Interviewer: The target is UPF0102 protein DRI71_00315 from Bacteroidota: MINRKRIGDRGEDNAVNFLLANGYEVLQRNFRFGRGEVDIIAQKSEILVFIEVKTRKNTNYGYPETFLSEPQQERIHLAAEEYVIQNKWQGNIRFDIISILWDADTSNFEHFEDAF

The starting antibody Fv, numbered sequentially along each chain, is: VH: EVQLQESGPSLVKPSQTLSLTCSVTGDSVRVGLWSWIRKFPGNKLEYMGYIDDLGDTFYHPSLKSRISITRDTSKNQYYLQLNSVTTEDTATYYCASLQYGVWGAGTTVTVSS VL: DIVLTQSPATLSVTPGDSVSLSCRASQSVGVDLHWYQQKSHESPRLLIKYIQSRHSGIPSRFSGSGSGTDFTLSINSVETEDFGMYFCQQTSDELLTFGGGTKLEIK

The two are predicted to dock like this:
């Protein structure tokens, strides 16, 4: 879908490449409905996955839920609900976080399946 | 399934306003991005713009002074208005939902005296 | 504007041949590169999204590859229904642009 934020250089591109390399079909980016928003919608096998990408500048650790505030989780769930309805999805769904650590060499990824 | 169908005049005179309607079935125009795209003679495709779920629009910079995209959610339709047309606006016009990868059948508009 | 340049302009092949169609972007489009097919008197049909993800119902003989500025659509063992126009499209920017197209025709 249209990248409404700007041309080019977004950390989310690395997350999409990671997903593609790991056998996901990427269905849509930057899906919005009202105040709901989700960064990436993908599918692997029979699971529809809603993915939020978080870029970090340091090596902070924590449980996946600490990457997203409750309002952010609500926004993702709103968008997911609408996407499921629009597409008449009947299968399983999952909510993931991809955390990208920004450092001098390359980005490092952590993929937290079923994170929230 | 989502379906889109364009309607409007096939012939418009220079300097007039081109007005097209896209009728949508299978989903609501309140959700997602709804686009207008045109194909010129010679197969060049041009993205004209969209209207989004908040009613906000984006327009191609070269068209910005004369294009308007609007919607009527009660009729489940969205519209293209292109003012002050010239023969260079002769094209096949498509409405499209890029989210679903679905395009209307297209309507050919000739701008001619 | 992000310019997409497709080559070749025309590709003449025999059914059963395998082919590759090129799309080059004037600047990086990241992963936001998609492929469409358009047959005569039909609307465009989405084939591939996000470089390599096949759209629902698209046969596996269609595949996509590439990165950044250089992208390829591959058709393994062309079938008679595959002849027509192929366009790449980028959605990296709000001003979406299309390539000039490659015509795939029977030799």
């Amino acid at each position: 879908m249209i990248n409404r934020k700007r041309i080019g250089d977004r950390g989310e591109d690395n997350a999409v490449n990671f997903l593609l390399a790991n056998g996901y079909e990427v269905l849509q980016r930057n899906f919005r409905f009202g105040r709901g928003e989700v960064d990436i919608i993908a599918q692997k096998s029979e699971i529809l996955v809603f993915i939020e990408v978080k870029t970090r500048k340091n090596t902070n650790y924590g449980y996946p839920e600490t990457f997203l505030s409750e309002p952010q989780q609500e926004r993702i769930h709103l968008a997911a609900e609408e996407y499921v309805i629009q597409n008449k999805w009947q299968g399983n769904i999952r909510f993931d976080i991809i955390s990208i650590l920004w450092d001098a060499d390359t980005s490092n990824f952590e993929h937290f399946e079923d994170a929230f | 399934e989502v379906q889109l169908q364009e309607s409007g005049p096939s012939l418009v005179k220079p300097s007039q306003t081109l007005s097209l309607t896209c009728s949508v079935t299978g989903d609501s125009v309140r959700v997602g991005l709804w686009s207008w795209i045109r194909k010129f003679p010679g197969n060049k495709l041009e993205y004209m713009g969209y209207i989004d779920d908040l009613g906000d629009t984006f327009y191609h910079p070269s068209l910005k002074s004369r294009i308007s995209i609007t919607r009527d959610t009660s009729k489940n339709q969205y519209y293209l208005q292109l003012n002050s047309v010239t023969t260079e606006d002769t094209a096949t016009y498509y409405c499209a939902s890029l989210q679903y990868g679905v395009w209307g059948a297209g309507t050919t508009v000739t701008v001619s005296s | 504007d992000i310019v997409l340049t497709q080559s070749p302009a025309t590709l003449s092949v025999t059914p059963g041949d395998s082919v590759s169609l090129s799309c080059r972007a004037s600047q990086s489009v990241g992963v936001d590169l998609h492929w469409y097919q358009q047959k005569s008197h039909e609307s465009p049909r989405l084939l591939i999204k996000y470089i390599q993800s096949r759209h629902s119902g698209i046969p596996s003989r269609f595949s996509g590859s590439g990165s950044g500025t250089d992208f390829t659509l591959s058709i393994n063992s062309v079938e008679t229904e595959d002849f027509g126009m192929y366009f790449c499209q980028q959605t990296s920017d709000e001003l979406l642009t299309f390539g000039g197209g490659t015509k795939l025709e029977i030799k």

Designer: Every structure and binding outcome here is predicted, not measured.

Interviewer: Is binding lost with VL T91S?

Designer: No, predicted binding is gained, and this candidate becomes the template. The threonine rests against target M1 and hydrogen-bonds to the backbones of target M1 and N3. Serine, a methyl group smaller, bonds only to N3. Perhaps the target's N-terminus settles more easily beside it.

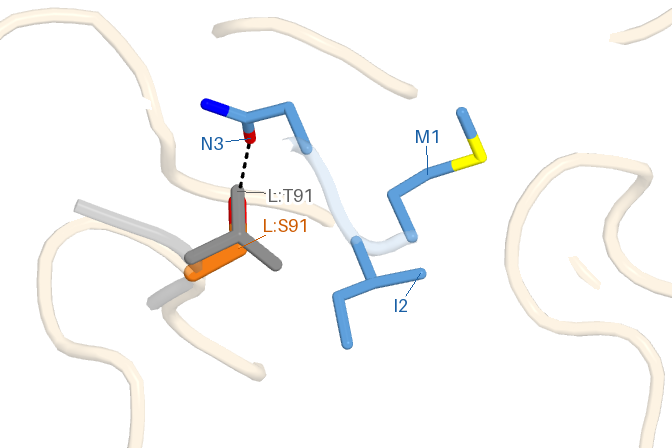
VL T91S near target M1, I2 and N3, with the old side chain gray, the new one orange and target residues blue. Here and below, any dashes link polar atoms that lie close in one sampled model; the text goes by what most predictions agree on, which may be fewer bonds.

Interviewer: If VH G32P and VL L95P are made, does binding suffer?

Designer: No, it is predicted to improve, and both swaps join the template. The glycine only grazes target R4, whereas VH P32 lies against target F33, an aromatic partner suited to proline's ring. VH D27 also gains a salt bridge to target K88, and VH R30 a backbone hydrogen bond to target Q86. VL position 95 makes no steady contact either way, but could contribute through loop shape.

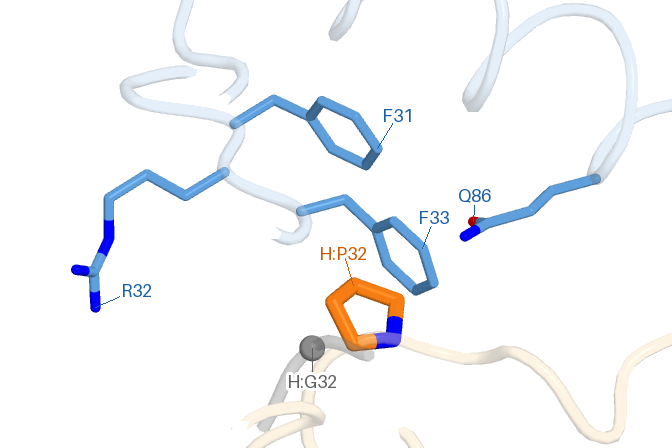
VH G32P with target F31, R32, F33 and Q86.

Interviewer: Is VL V31H with VL D32Y an upgrade or a downgrade?

Designer: A large predicted downgrade. In the template, VL V31 touches target V16 and R29, and VL D32 forms a salt bridge with that arginine. The candidate cannot be placed reliably, so added bulk and the missing charge are only suspects.

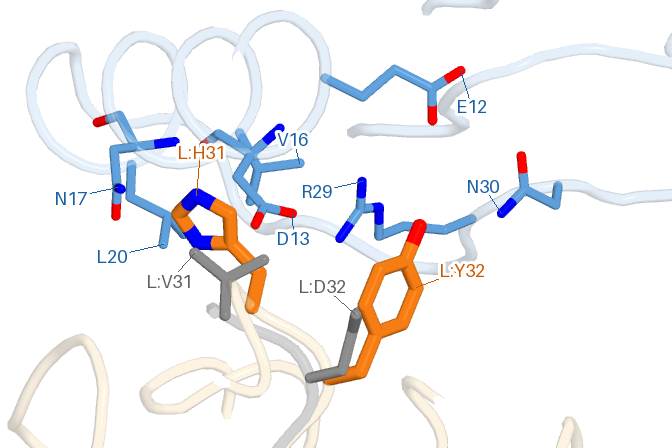
VL V31H and D32Y laid onto the template's pose, near target D13, V16 and R29.

Interviewer: Would VH Y100R disrupt binding?

Designer: Yes, modelled binding weakens. The tyrosine leans on target Q86 and hydrogen-bonds to it, while arginine hardly reaches target Q86 or N87. A flat ring with a hydroxyl seems to suit this amide patch better than a flexible, charged chain.

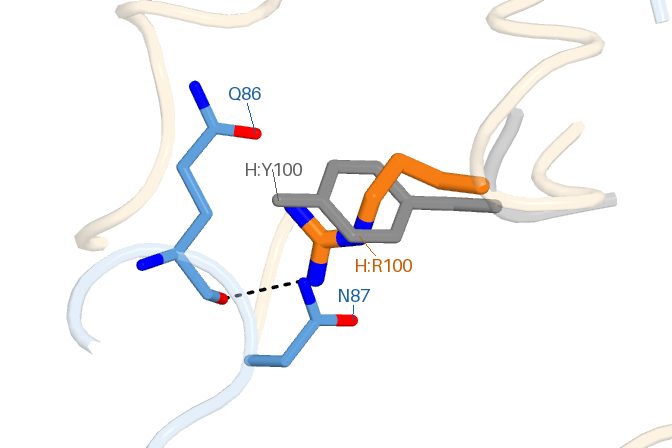
VH Y100R with target Q86 and N87.

Interviewer: Does pairing VH P32I with VH Q99T help or hurt?

Designer: It hurts predicted binding badly. Isoleucine keeps proline's contact with target F33 and adds target M1 and R32, but threonine gives up glutamine's hydrogen bond and close fit with target Q28. The whole pose shifts, and neither swap can be blamed alone.

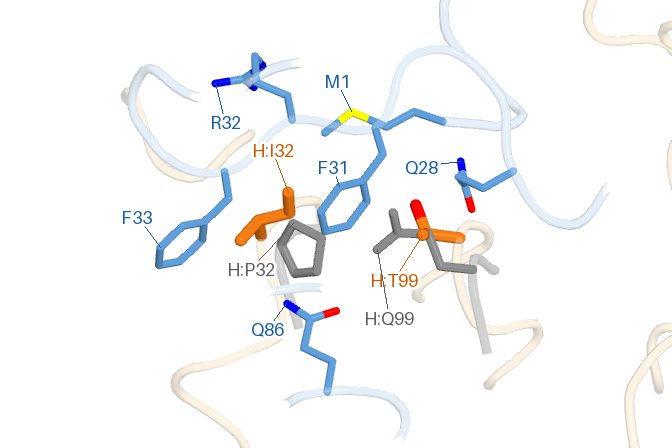
VH P32I and Q99T with target M1, Q28, R32 and F33.

Interviewer: Is binding gained or reduced with VL V31K and VL Q52I?

Designer: Sharply reduced, in the prediction. The original valine meets target V16 and R29, and the glutamine meets target L20. Lysine might be repelled by that arginine, but there is no trustworthy pose to check this against.

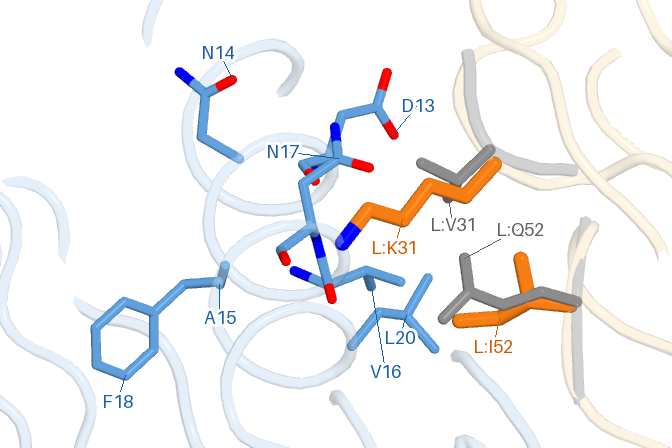
VL V31K and Q52I laid onto the template's pose, near target D13, V16 and L20.

Interviewer: Is binding lost with VH S28N and VH Q99S?

Designer: No, predicted binding is about the same, so the template stays. VH position 28 has no lasting contact before or after. VH S99 trades glutamine's hold on target Q28 for a backbone hydrogen bond with target N3, which may compensate.

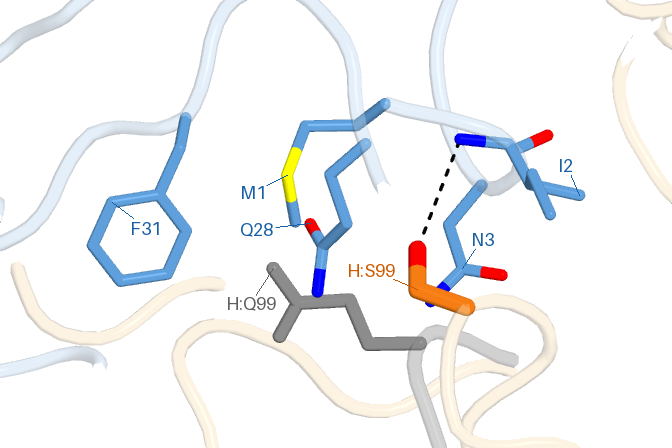
VH Q99S with target M1, I2, N3, Q28 and F31.

Interviewer: If VL S92G and VL E94Y are made, does binding suffer?

Designer: No, computed binding improves, and both enter the template. The glutamate has no steady partner, but VL Y94 hydrogen-bonds to the backbone of target N3 and lies along target R4 and K5, whose long side chains suit an aromatic ring. VH Y100 also gains a hydrogen bond to target N87. VL position 92 stays out of steady contact, though glycine may help the loop adjust.

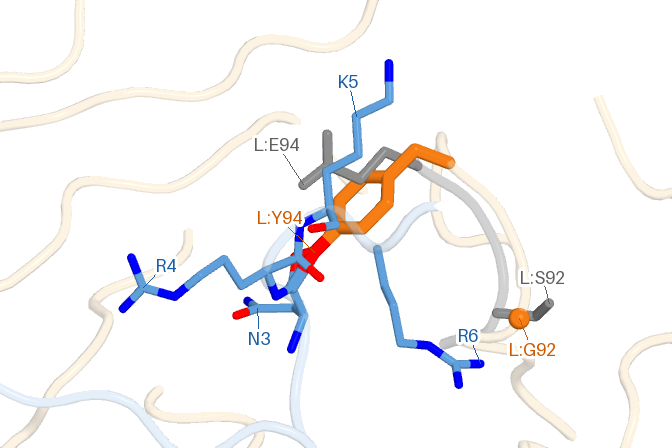
VL E94Y and S92G with target N3, R4, K5 and R6.

Interviewer: Is VL G30D an upgrade or a downgrade?

Designer: A predicted downgrade. Glycine merely brushes target R10 and D13, while aspartate presses against D13, probably at the cost of repulsion between two acids. Neighbouring VL V31 also loses touch with target R29.

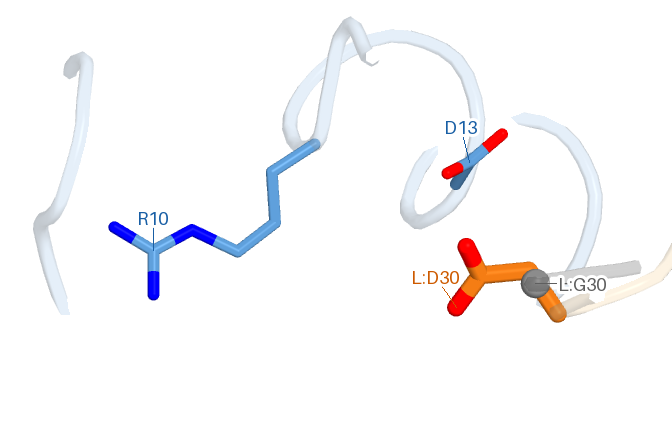
VL G30D with target R10 and D13.

Interviewer: Would VH R30H with VH V31I disrupt binding?

Designer: No, modelled binding looks undisturbed, and the template is unchanged. Arginine's salt bridge to target E82 becomes a histidine hydrogen bond. The histidine also rests on target I85 and Q86, and isoleucine meets Q86 more fully than valine does. However, VH Y100 loses its hydrogen bonds to target Q86 and N87, so gains and losses may cancel.

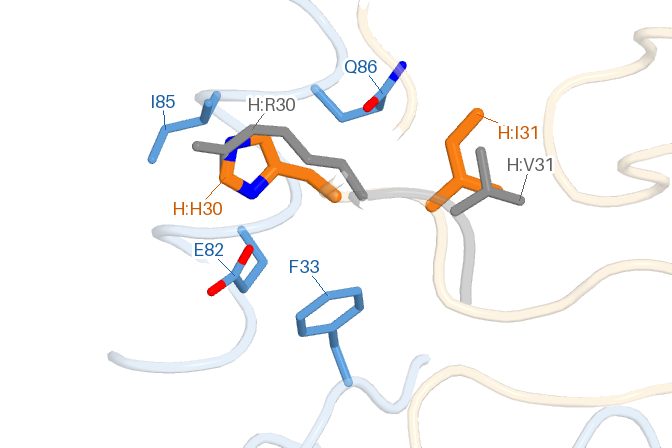
VH R30H and V31I with target F33, E82, I85 and Q86.

Interviewer: Does VH Q99R help or hurt?

Designer: It hurts, by prediction. Glutamine fits against target I2 and Q28, whereas arginine bonds to the backbone of target R29 and N30. The longer side chain appears to unsettle its surroundings: VH P32 leaves target F31 and Q86, and VH D52 loses its salt bridge to target R4.

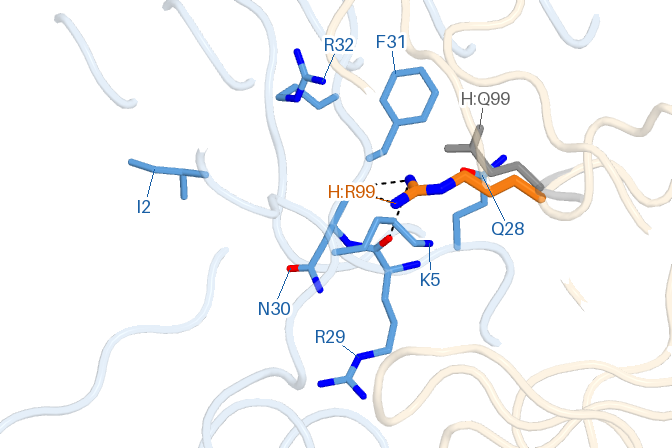
VH Q99R with target I2, Q28, R29 and N30.

Interviewer: Is binding gained or reduced with VH P32G and VL S91T?

Designer: Predicted binding is greatly reduced. Both swaps restore starting residues. Glycine gives up proline's contacts with target F31, F33 and Q86, while VL position 91 only skims the target either way. That points toward the proline, although serine's earlier gain on its own suggests both matter.

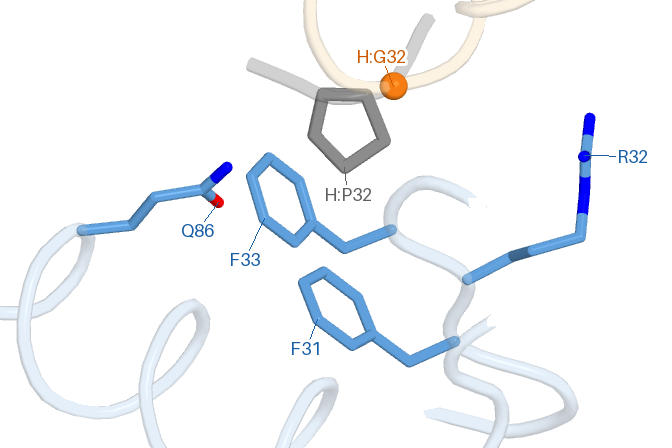
VH P32G with target F31, R32, F33 and Q86.

Interviewer: Is binding lost with VH P32F and VH D53I?

Designer: Yes, computed binding declines steeply, and no dependable pose emerges. The candidate replaces the proline nestled against target F31, F33 and Q86, along with an aspartate that touches F33 and bonds to the backbone of target G34. Phenylalanine may be too large, and isoleucine's side chain cannot hydrogen-bond.

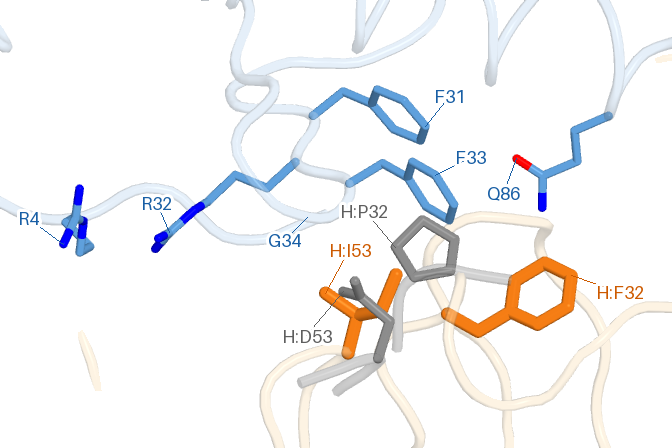
VH P32F and D53I with target F31, F33, G34 and Q86.

Interviewer: If VH R30W and VL Y94S are made, does binding suffer?

Designer: Yes, it is expected to. Tryptophan spreads over target F31, F33, E82 and Q86, but forfeits arginine's salt bridge to E82 and seemingly displaces VH P32 from its partners. The serine, meanwhile, keeps none of tyrosine's contacts with target N3, R4 and K5. Either swap could be responsible.

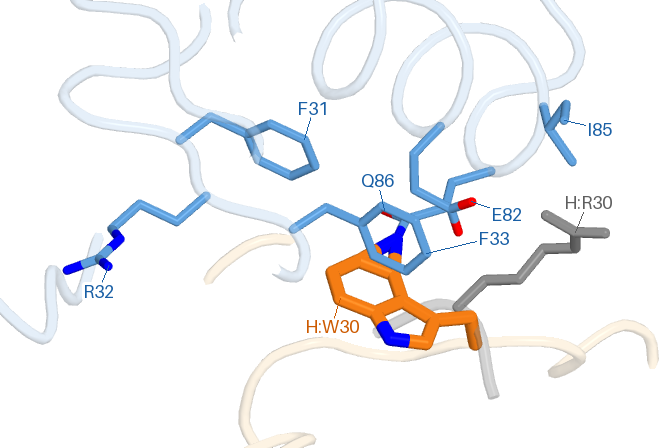
VH R30W with target F31, F33, E82 and Q86.

Interviewer: Is VH S35P with VH Y50S an upgrade or a downgrade?

Designer: A downgrade in the model, which direct contacts hardly explain. VH Y50 only grazes target R4 and K5, and neither new residue holds the target. VH Q99 loses contact with target I2 and its backbone bond with target Q28, so these positions may support the binding loops.

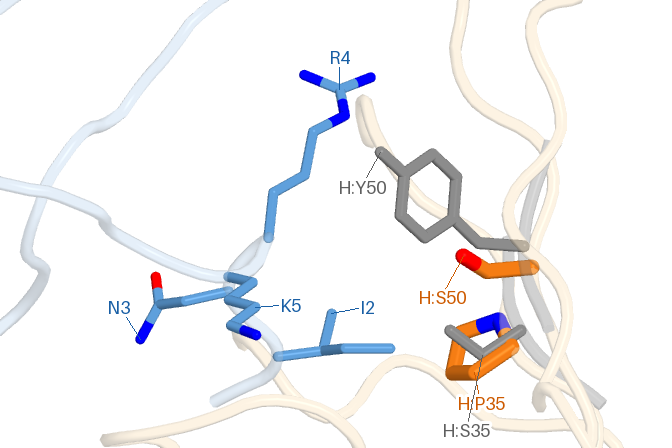
VH Y50S and S35P with target I2, N3, R4 and K5.

Interviewer: Would VH L33M with VL R54D disrupt binding?

Designer: Yes, predicted binding drops. Methionine keeps leucine's contact with target R4 and adds target I2. The aspartate gains a backbone hydrogen bond with target E25, which arginine scarcely touches, but it also puts two negative charges together. That repulsion may outweigh the additions.

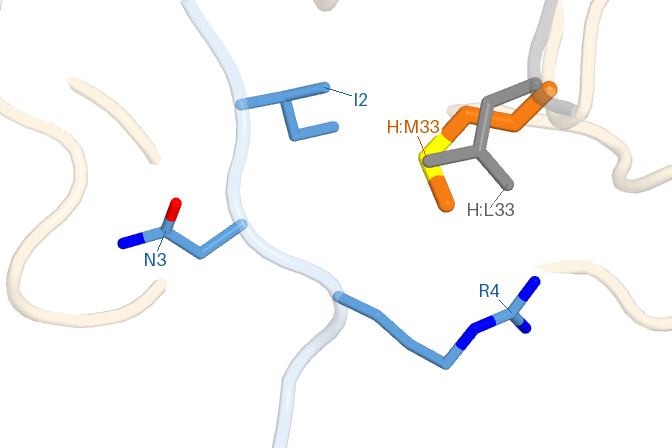
VH L33M with target I2, N3 and R4.

Interviewer: Does pairing VH S35K with VH L98G help or hurt?

Designer: It hurts modelled binding. Lysine reaches target I2, where serine has no steady contact, but VH Q99 loses that same partner. Glycine surrenders leucine's packing and backbone hydrogen bond with target M1, plausibly loosening the grip on the N-terminus.

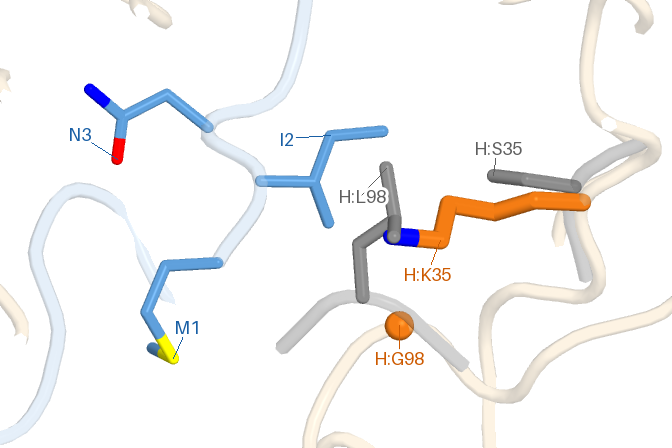
VH L98G and S35K with target M1, I2 and N3.

Interviewer: Which candidate is best overall?

Designer: The one carrying VH G32P with VL T91S, S92G, E94Y and L95P: VH: EVQLQESGPSLVKPSQTLSLTCSVTGDSVRVPLWSWIRKFPGNKLEYMGYIDDLGDTFYHPSLKSRISITRDTSKNQYYLQLNSVTTEDTATYYCASLQYGVWGAGTTVTVSS VL: DIVLTQSPATLSVTPGDSVSLSCRASQSVGVDLHWYQQKSHESPRLLIKYIQSRHSGIPSRFSGSGSGTDFTLSINSVETEDFGMYFCQQSGDYPLTFGGGTKLEIK

Its predicted binding is far better than the starting design's, and its interface is modelled with confidence.

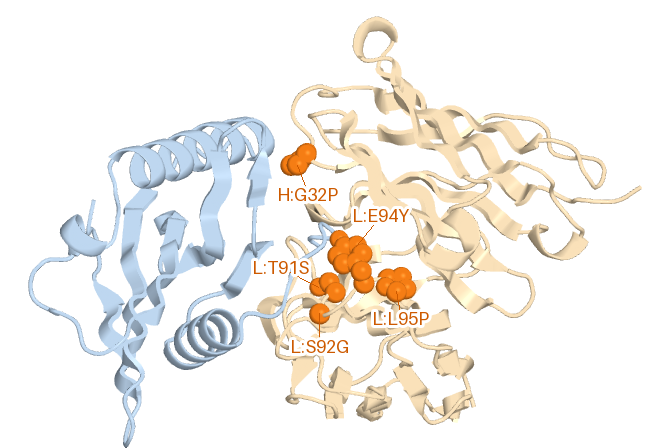
The final complex, with the target pale blue, the binder pale orange and side chains that differ from the start as orange spheres.

Interviewer: What does this target want from a binder?

Designer: The predictions favor proline at VH 32 against target F31 and F33, tyrosine at VH 100 beside target Q86 and N87, and tyrosine at VL 94 along target R4 and K5. Around the target's N-terminus, they favor a small serine at VL 91 and leucine at VH 98. Salt bridges from VH D52 to target R4 and VL D32 to target R29 also support the modelled interface, as does VL Y50 lying along the target strand from V26 to R29.

There is some latitude: VH 30 appears to accept arginine or histidine, and VH 99 glutamine or serine. The predictions disfavor new acids beside target D13 or E25, arginine at VH 99 or 100, and bulkier residues at VL 31 or VH 32. Many of these preferences rest on paired swaps, so they are firmest for VL 30, VL 91, VH 99 and VH 100, where a swap is made alone.